The target is a fungal peptidoglycan-binding domain 1 protein.

Target sequence: MKFTSAISALAFLTCVSASGTPLTQAQAQARLVPNGITASSSGGCTDRTVSTCTSYQGILSGTVDGVITLKNAAGLGSLVITGGTEVGHAGGTYSHANGYKVDVRHSTTLDNYIKSAFTKIANRGDGYPQWQAASGNIYCDEGSHWDITYY

Starting minibinder sequence: SFLELFMSPPELTEKDLDDIRDLLRKFQDEIRKYKARGGSDEKLKARLRRMRRNLYKQLQDAEHLIEKHGGNPEFLRQLREIRRELKKAIAAQ

Predicted structure:
């Protein structure tokens, strides 16, 4: 039994767990809903081409794994996603549209967990406070929700 | 395409920088429109806030990409220049 094999696997897992592969709406729901994670939107819909929907279509499996891990680590009974892959978000490589980001509703328990478990870093340039996990993932408090990036 | 199957890490490209610059130019154009209307158009004001947020998100993600996966040091210099121009445009608003 080889310590070297474990080190190699850990290095690979750290990289891969940040992104993964794109999922369909149904695949993401099948993972999220049994874990007590639901979507909410002003439009009451999941169509990614509509900015008032909350869509999982194309979300990366690493992002889904990350939000499930967050919900469980914070000791939450439930967690609400308010933004996914739908149009209307900021662009770029690590965008909502590319499946790297989710918006998550505040709760006192979640907020306290993020602020205690992660490192406060410099505010984003537009003034919003944010915290960074050891993995590099960033939790930005945009006021109405957390904007979370799973890199 | 073989590398895509093995989930190659993303790299910051010249196109990524060009896209951010294009967004900055659009932001500067919207500021000029806002000022030309006396600084009272609430729809333009809201659009400017959304564009500013978009720019800062893209800049932060691009810098993180270089920090996590390495990259061209010239790209980091250009991102910092774009950030300075953004601050200047906001101050002129």
């Amino acid at each position: 039994m080889k310590f070297t094999s474990a080190i190699s696997a850990l290095a690979f897992l750290t990289c891969v767990s940040a992104s993964g592969t794109p999922l369909t709406q149904a695949q993401a729901q099948a993972r999220l809903v049994p874990n007590g994670i639901t979507a909410s939107s002003s439009g009451g819909c999941t169509d990614r081409t509509v900015s008032t929907c909350t869509s999982y279509q194309g979300i990366l499996s690493g992002t889904v794994d990350g939000v499930i891990t967050l919900k469980n680590a914070a000791g939450l009974g439930s967690l609400v996603i308010t933004g996914g892959t739908e149009v209307g978000h900021a662009g770029g490589t690590y965008s909502h549209a590319n499946g790297y980001k989710v918006d998550v509703r505040h709760s006192t328990t979640l907020d306290n967990y993020i602020k205690s478990a992660f490192t406060k870093i410099a505010n984003r340039g537009d003034g919003y406070p944010q915290w960074q996990a050891a993995s590099g993932n960033i939790y930005c408090d945009e006021g109405s929700h957390w904007d979370i990036t799973y890199y | 395409s073989f590398l895509e199957l093995f989930m190659s890490p993303p790299e910051l490209t010249e196109k990524d920088l060009d896209d951010i610059r294009d967004l900055l130019r659009k932001f500067q154009d919207e500021i000029r429109k806002y000022k030309a209307r006396g600084g009272s158009d609430e729809k333009l004001k809201a659009r400017l806030r959304r564009m500013r947020r978009n720019l800062y998100k893209q800049l932060q993600d691009a810098e993180h990409l270089i920090e996590k996966h390495g990259g061209n040091p010239e790209f980091l210099r250009q991102l910092r220049e774009i950030r300075r121009e953004l601050k200047k445009a906001i101050a002129a608003q």

All structures and effects on binding described here come from computational prediction, not from laboratory measurement.

The first design changes the binder's aspartate 16 to tyrosine in helix 2, where the aspartate only grazes the target's Thr93. Carrying this substitution, the binder is predicted to be far weaker than the starting sequence, which remains the baseline, the best design so far. No reliable bound arrangement emerges, and so slight an original contact does not explain the loss, although a bulky ring may be hard to accommodate here.

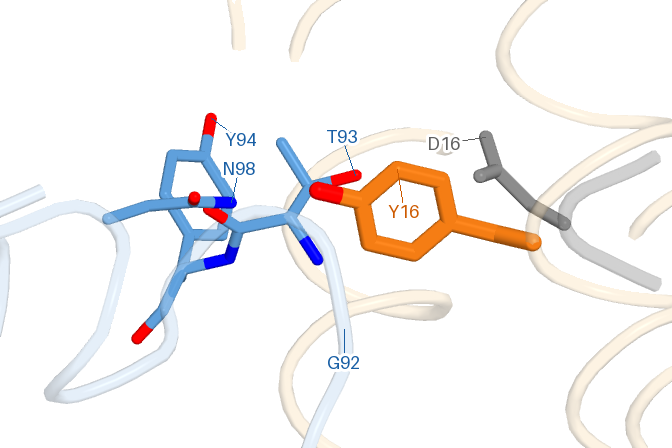
Aspartate 16 to tyrosine near the target's Thr93 and Tyr94, with the old side chain in gray, the new one in orange and target residues in blue. Throughout, dashed lines are the polar contacts of just the one model drawn; the text follows the consensus of the predictions, so the two can differ.

The next design changes glutamine 58 to leucine in binder helix 3, where the glutamine rests against the target's Gly91 and Gly92. Predicted affinity falls sharply, and the baseline stands. The binder can no longer be placed with confidence. Glycines present mostly bare backbone, which a branched leucine may fit less well than a longer, more flexible side chain.

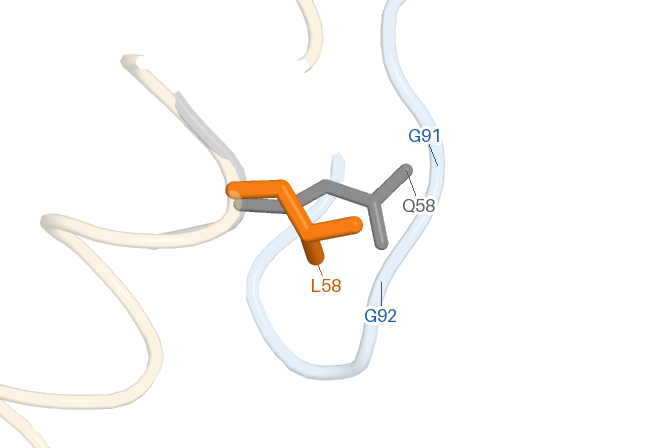
Glutamine 58 to leucine, beside the target's Gly91 and Gly92.

Further along helix 3, a design changes histidine 64 to arginine, replacing a ring that lies against the target's Gly136 and Tyr151. Modelled binding worsens greatly, and the substitution is dropped. There is no dependable complex to inspect, but a long, positively charged side chain may suit this site less well than a compact one.

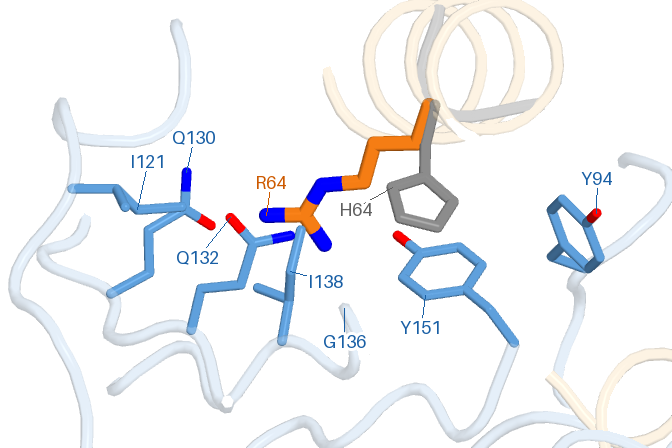
Histidine 64 to arginine, among target residues including Gly136, Ile138 and Tyr151.

Another design changes arginine 52 to histidine, at a helix 3 position in marginal contact with the target's Asp126. With histidine there, the binder is expected to be much weaker than the baseline, so arginine stays. Its placement on the target becomes uncertain. A lost attraction to Asp126 could contribute, though the contact seems too slight for so large an effect.

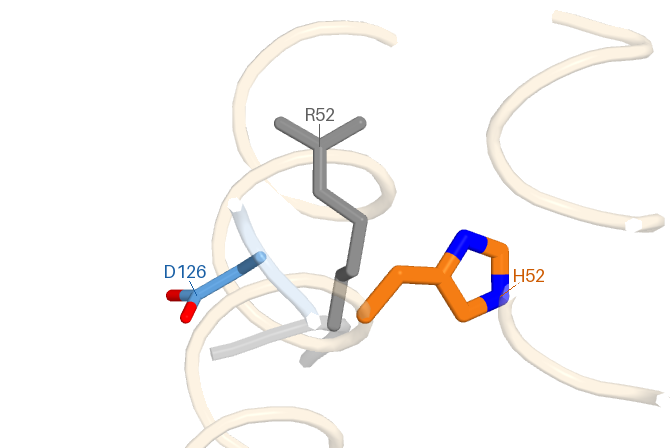
Arginine 52 to histidine, near the target's Asp126.

The substitution of tyrosine 56 to leucine replaces a helix 3 ring that lies on the target's loop residues Gly125 and Asp126. Computed affinity is far lower, and the baseline is kept. No convincing binding mode is found. A flat aromatic ring plausibly covers this stretch of loop in a way that leucine cannot.

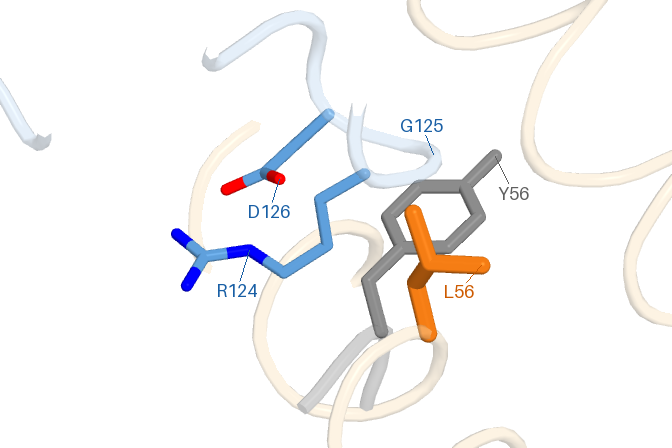
Tyrosine 56 to leucine, beside the target's Arg124, Gly125 and Asp126.

A paired design changes tyrosine 56 to phenylalanine and glutamine 58 to methionine. The tyrosine touches the target's Gly125 and Asp126, and the glutamine its Gly91 and Gly92. Binding with the pair is predicted to worsen severely, and the pair is set aside. The bound structure is unreliable. Both substitutions remove polar groups from side chains facing target loops, but this design cannot apportion the loss between them.

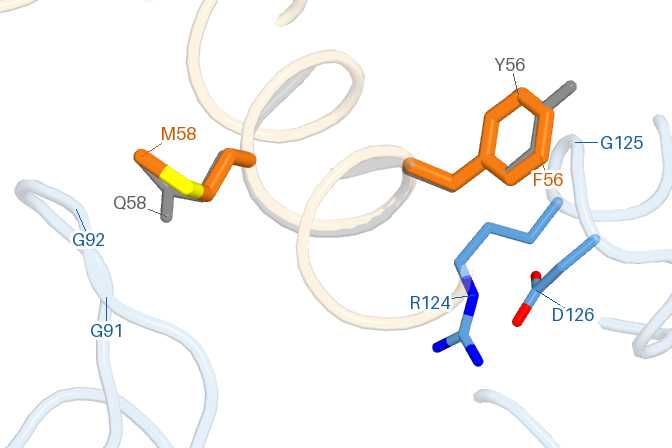
Tyrosine 56 to phenylalanine and glutamine 58 to methionine, with the target's Gly91, Gly92, Gly125 and Asp126.

The following design changes lysine 57 to glutamate and histidine 64 to valine, both in helix 3. The lysine forms salt bridges with the target's Glu142 and Asp147 while touching Ala90 and the similarly charged Arg124, and the histidine meets the target's Gly136 and Tyr151. Carrying both substitutions, the binder is predicted to be stronger, and it becomes the baseline.

Binder Glu57 still touches Ala90 and Arg124 and now forms a salt bridge with the latter, at the price of lying near the acidic Glu142 and Asp147. Binder Val64 keeps the contact with Tyr151. The gain may come from the new charge pairing, from a compact hydrophobic group against the tyrosine ring, or from both, since neither substitution is tested alone.

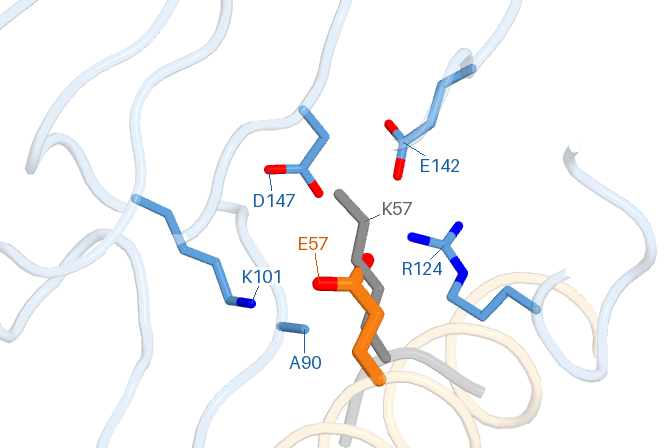
Lysine 57 to glutamate, among the target's Ala90, Lys101, Arg124, Glu142 and Asp147.

On this baseline, a design changes aspartate 16 to proline in helix 2 and leucine 65 to glutamine in helix 3. The aspartate now hydrogen bonds to the target's Thr93, and the leucine leans on its Tyr94. Predicted affinity is about the same, and neither substitution is carried forward.

Binder Pro16 has no lasting target contact, whereas Gln65 stays against Tyr94 and adds a hydrogen bond to it. The binder shifts, bringing its Val64 onto the target's Ile138 while its Arg53 loses packing against the target's Tyr128. These gains and losses may roughly cancel.

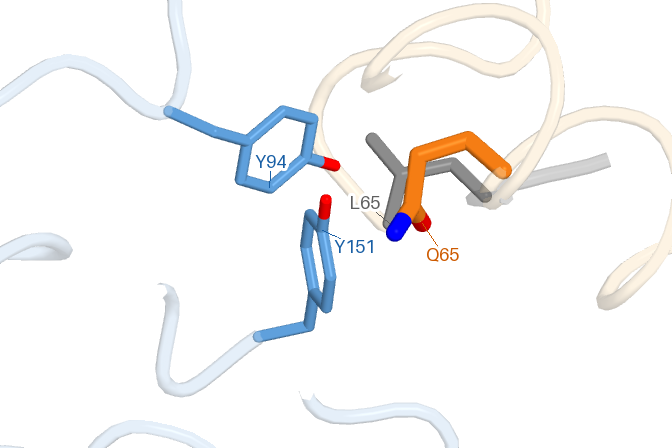
Leucine 65 to glutamine, beside the target's Tyr94 and Tyr151.

The substitution of aspartate 19 to glutamate lengthens a helix 2 side chain that has no persistent contact with the target. Computed binding worsens greatly, and the aspartate is retained. The glutamate makes no persistent contact either, so the interface offers no explanation.

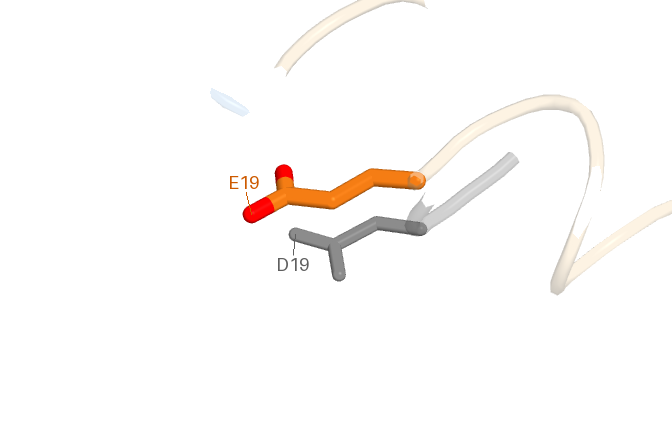
Aspartate 19 to glutamate, with no target residue close enough to be drawn.

The next design combines phenylalanine 6 to leucine, in helix 1, with tyrosine 56 to phenylalanine. Binder Phe6 has no stable target contact in this baseline, while Tyr56 covers the target's Gly125 and Asp126. Carrying the two substitutions, the binder is expected to be far weaker, and the baseline is unchanged.

Leu6 likewise has no stable partner, and Phe56 preserves the loop contacts. The binder moves, however: its Asn54 loses a hydrogen bond to the backbone of the target's Gly91, and its Glu57 leaves the target's Ala90. A looser hold on that loop may account for the decline, though either substitution could be responsible.

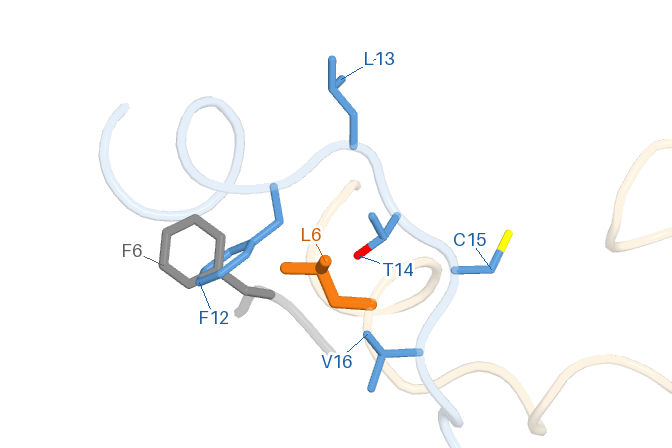
Phenylalanine 6 to leucine, with the target segment from Phe12 to Val16.

A further design changes glutamine 58 to methionine alone, at the position facing the target's Gly91 and Gly92. Predicted affinity improves, and this design becomes the baseline.

Binder Met58 lies against Ala90 and Gly91 of the target. Elsewhere, binder Glu57 gains packing and a salt bridge with target Lys101, and binder Leu65 reaches target Thr93. In exchange, binder Pro10 leaves target Tyr94, and binder Arg53 gives up salt bridges to target Asp126 and Glu142. Unbranched, flexible methionine may follow the loop surface better than leucine. Its poor showing earlier, alongside Phe56 and before Glu57 and Val64 were present, suggests that the benefit depends on its neighbours.

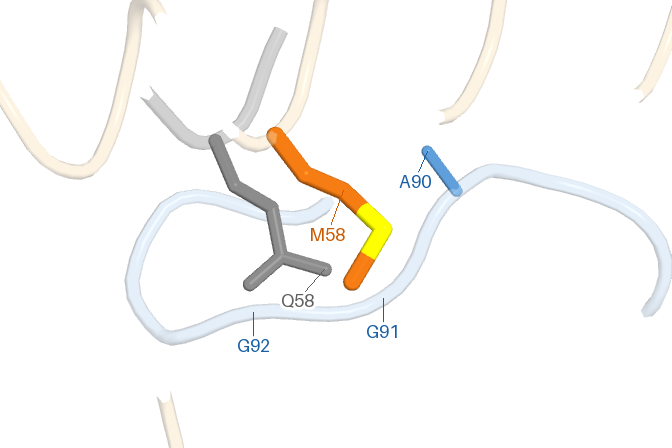
Glutamine 58 to methionine, beside the target's Ala90, Gly91 and Gly92.

Also in helix 3, a design changes aspartate 61 to leucine. The aspartate touches the target's Tyr94, forms a salt bridge with Lys101 and hydrogen bonds to Tyr151. Modelled binding deteriorates steeply, and the substitution is discarded. No trustworthy complex results, probably because leucine can replace neither polar interaction.

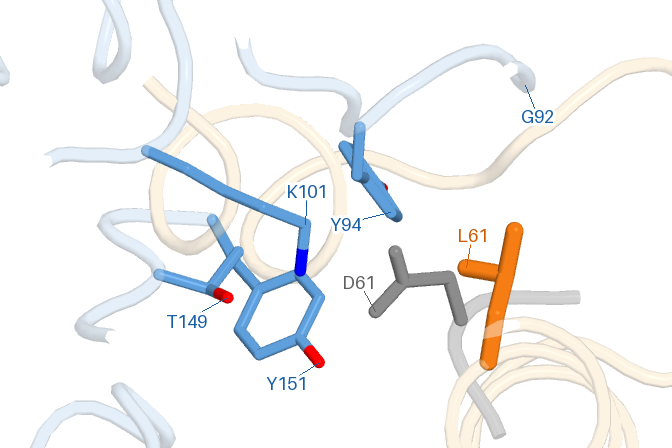
Aspartate 61 to leucine, among target residues including Tyr94, Lys101 and Tyr151.

The substitution of lysine 68 to isoleucine alters a helix 3 residue that lies along the target's last residue, Tyr151, and hydrogen bonds to its backbone. With isoleucine, the binder is predicted to be weaker than the baseline, so lysine stays.

Ile68 only brushes the target's Ser135 and Tyr151, and the binder repositions. Its Pro9 meets Tyr151, its Arg53 regains the salt bridge to Glu142, its Glu57 trades packing on Ala90 and Lys101 for Arg124, and its Phe6 loses a contact that the baseline makes with the target's Phe12. Isoleucine seems to lack both the reach and the hydrogen bond donor that this position uses.

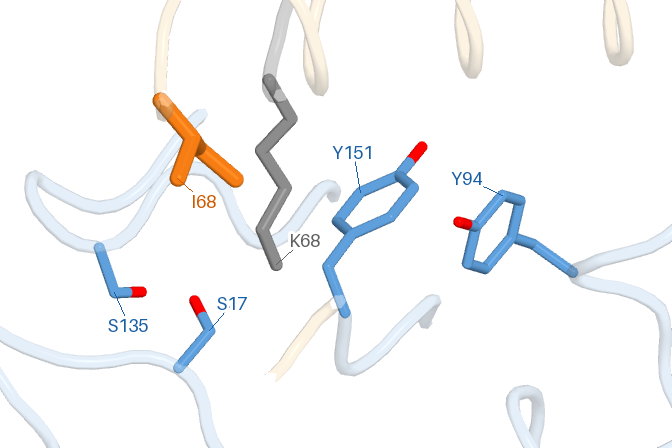
Lysine 68 to isoleucine, with target residues including Ser135 and Tyr151.

Another helix 3 design changes arginine 49 to lysine and tyrosine 56 to phenylalanine. The arginine has no consistent target contact, and the tyrosine sits on the target's Gly125 and Asp126. Computed affinity is roughly maintained, and the baseline is not replaced.

Binder Lys49 just reaches the target's Tyr128, and Phe56 keeps both loop contacts. Binder Phe6 parts from target Phe12, while binder Arg53 loses its hydrogen bond to Tyr128 but escapes the like charge of target Arg124. In this setting the ring at position 56 appears to suffice without its hydroxyl, although the earlier pairs containing Phe56 caution against generalising.

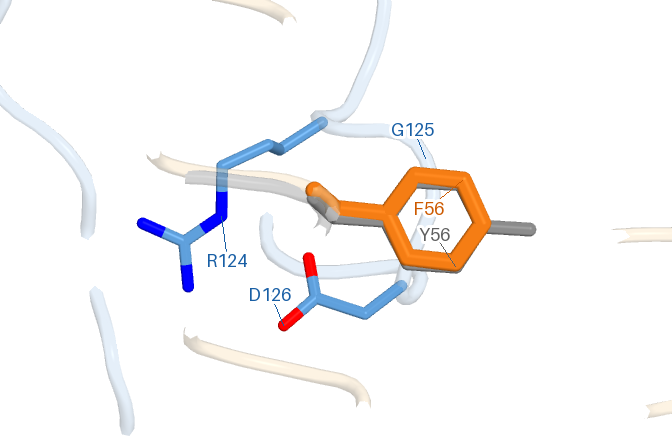
Tyrosine 56 to phenylalanine, beside the target's Arg124, Gly125 and Asp126.

The substitution of aspartate 61 to valine replaces the binder residue that engages the target's Tyr94, Lys101 and Tyr151. Binding is predicted to worsen drastically, and the aspartate remains. The binder has no well-defined placement. Since two hydrophobic residues of different size fare alike, the missing carboxylate is the likeliest cause.

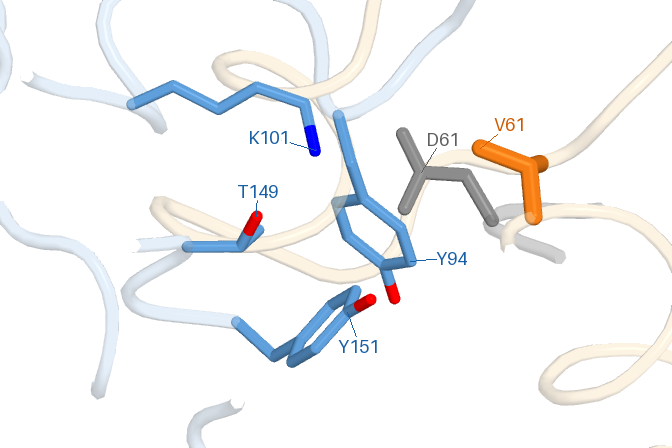
Aspartate 61 to valine, among the target's Tyr94, Lys101, Thr149 and Tyr151.

At the adjacent binder position, a design changes glutamine 60 to leucine. The glutamine rests on the target's Arg124 and hydrogen bonds to its Gln130. Carrying leucine, the binder is expected to be far weaker, and the substitution is not kept. No credible bound structure is obtained, perhaps because leucine cannot supply the amide's hydrogen bond.

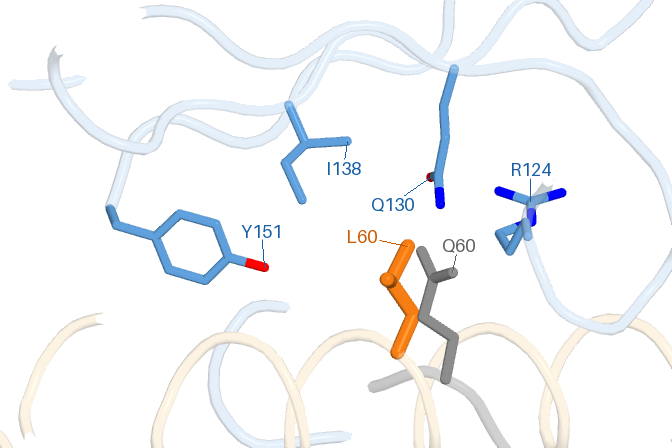
Glutamine 60 to leucine, near the target's Arg124, Gln130, Ile138 and Tyr151.

The best design overall carries lysine 57 to glutamate, glutamine 58 to methionine and histidine 64 to valine. It is predicted to bind far better than the starting sequence, and its interface is modelled with confidence.

Final sequence: SFLELFMSPPELTEKDLDDIRDLLRKFQDEIRKYKARGGSDEKLKARLRRMRRNLYEMLQDAEVLIEKHGGNPEFLRQLREIRRELKKAIAAQ

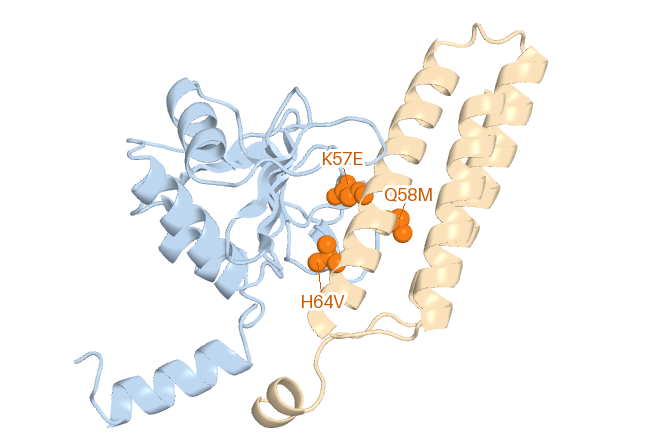
The whole final complex, with the target in pale blue, the binder in pale orange and the side chains that differ from the start as orange spheres.

The predictions favor a binder that lays helix 3 across the target's loops and adjoining strands, held by specific polar contacts. They call for a carboxylate at binder position 61 to meet the target's Lys101 and Tyr151, an amide at 60 for Gln130, and a long hydrogen bond donor at 68 for the Tyr151 backbone. Against the target's glycine-containing loops, they favor an aromatic ring at 56 and, given suitable neighbours, a flexible methionine at 58. Glutamate at 57, which ends up paired with Lys101, and a compact valine at 64, against Tyr151, are supported only as a pair. Binder Phe6, Arg53, Asn54, Leu65 and His69 complete the interface, meeting the target's Phe12 and Leu13, Tyr128, Ala90, Thr93 and Tyr94.

The predictions disfavor aliphatic replacements at binder positions 60, 61 and 68, leucine at 56 or 58, and arginine at 64. They also disfavor tyrosine at 16, glutamate at 19 and histidine at 52, so a position with little or no target contact is not necessarily free to vary.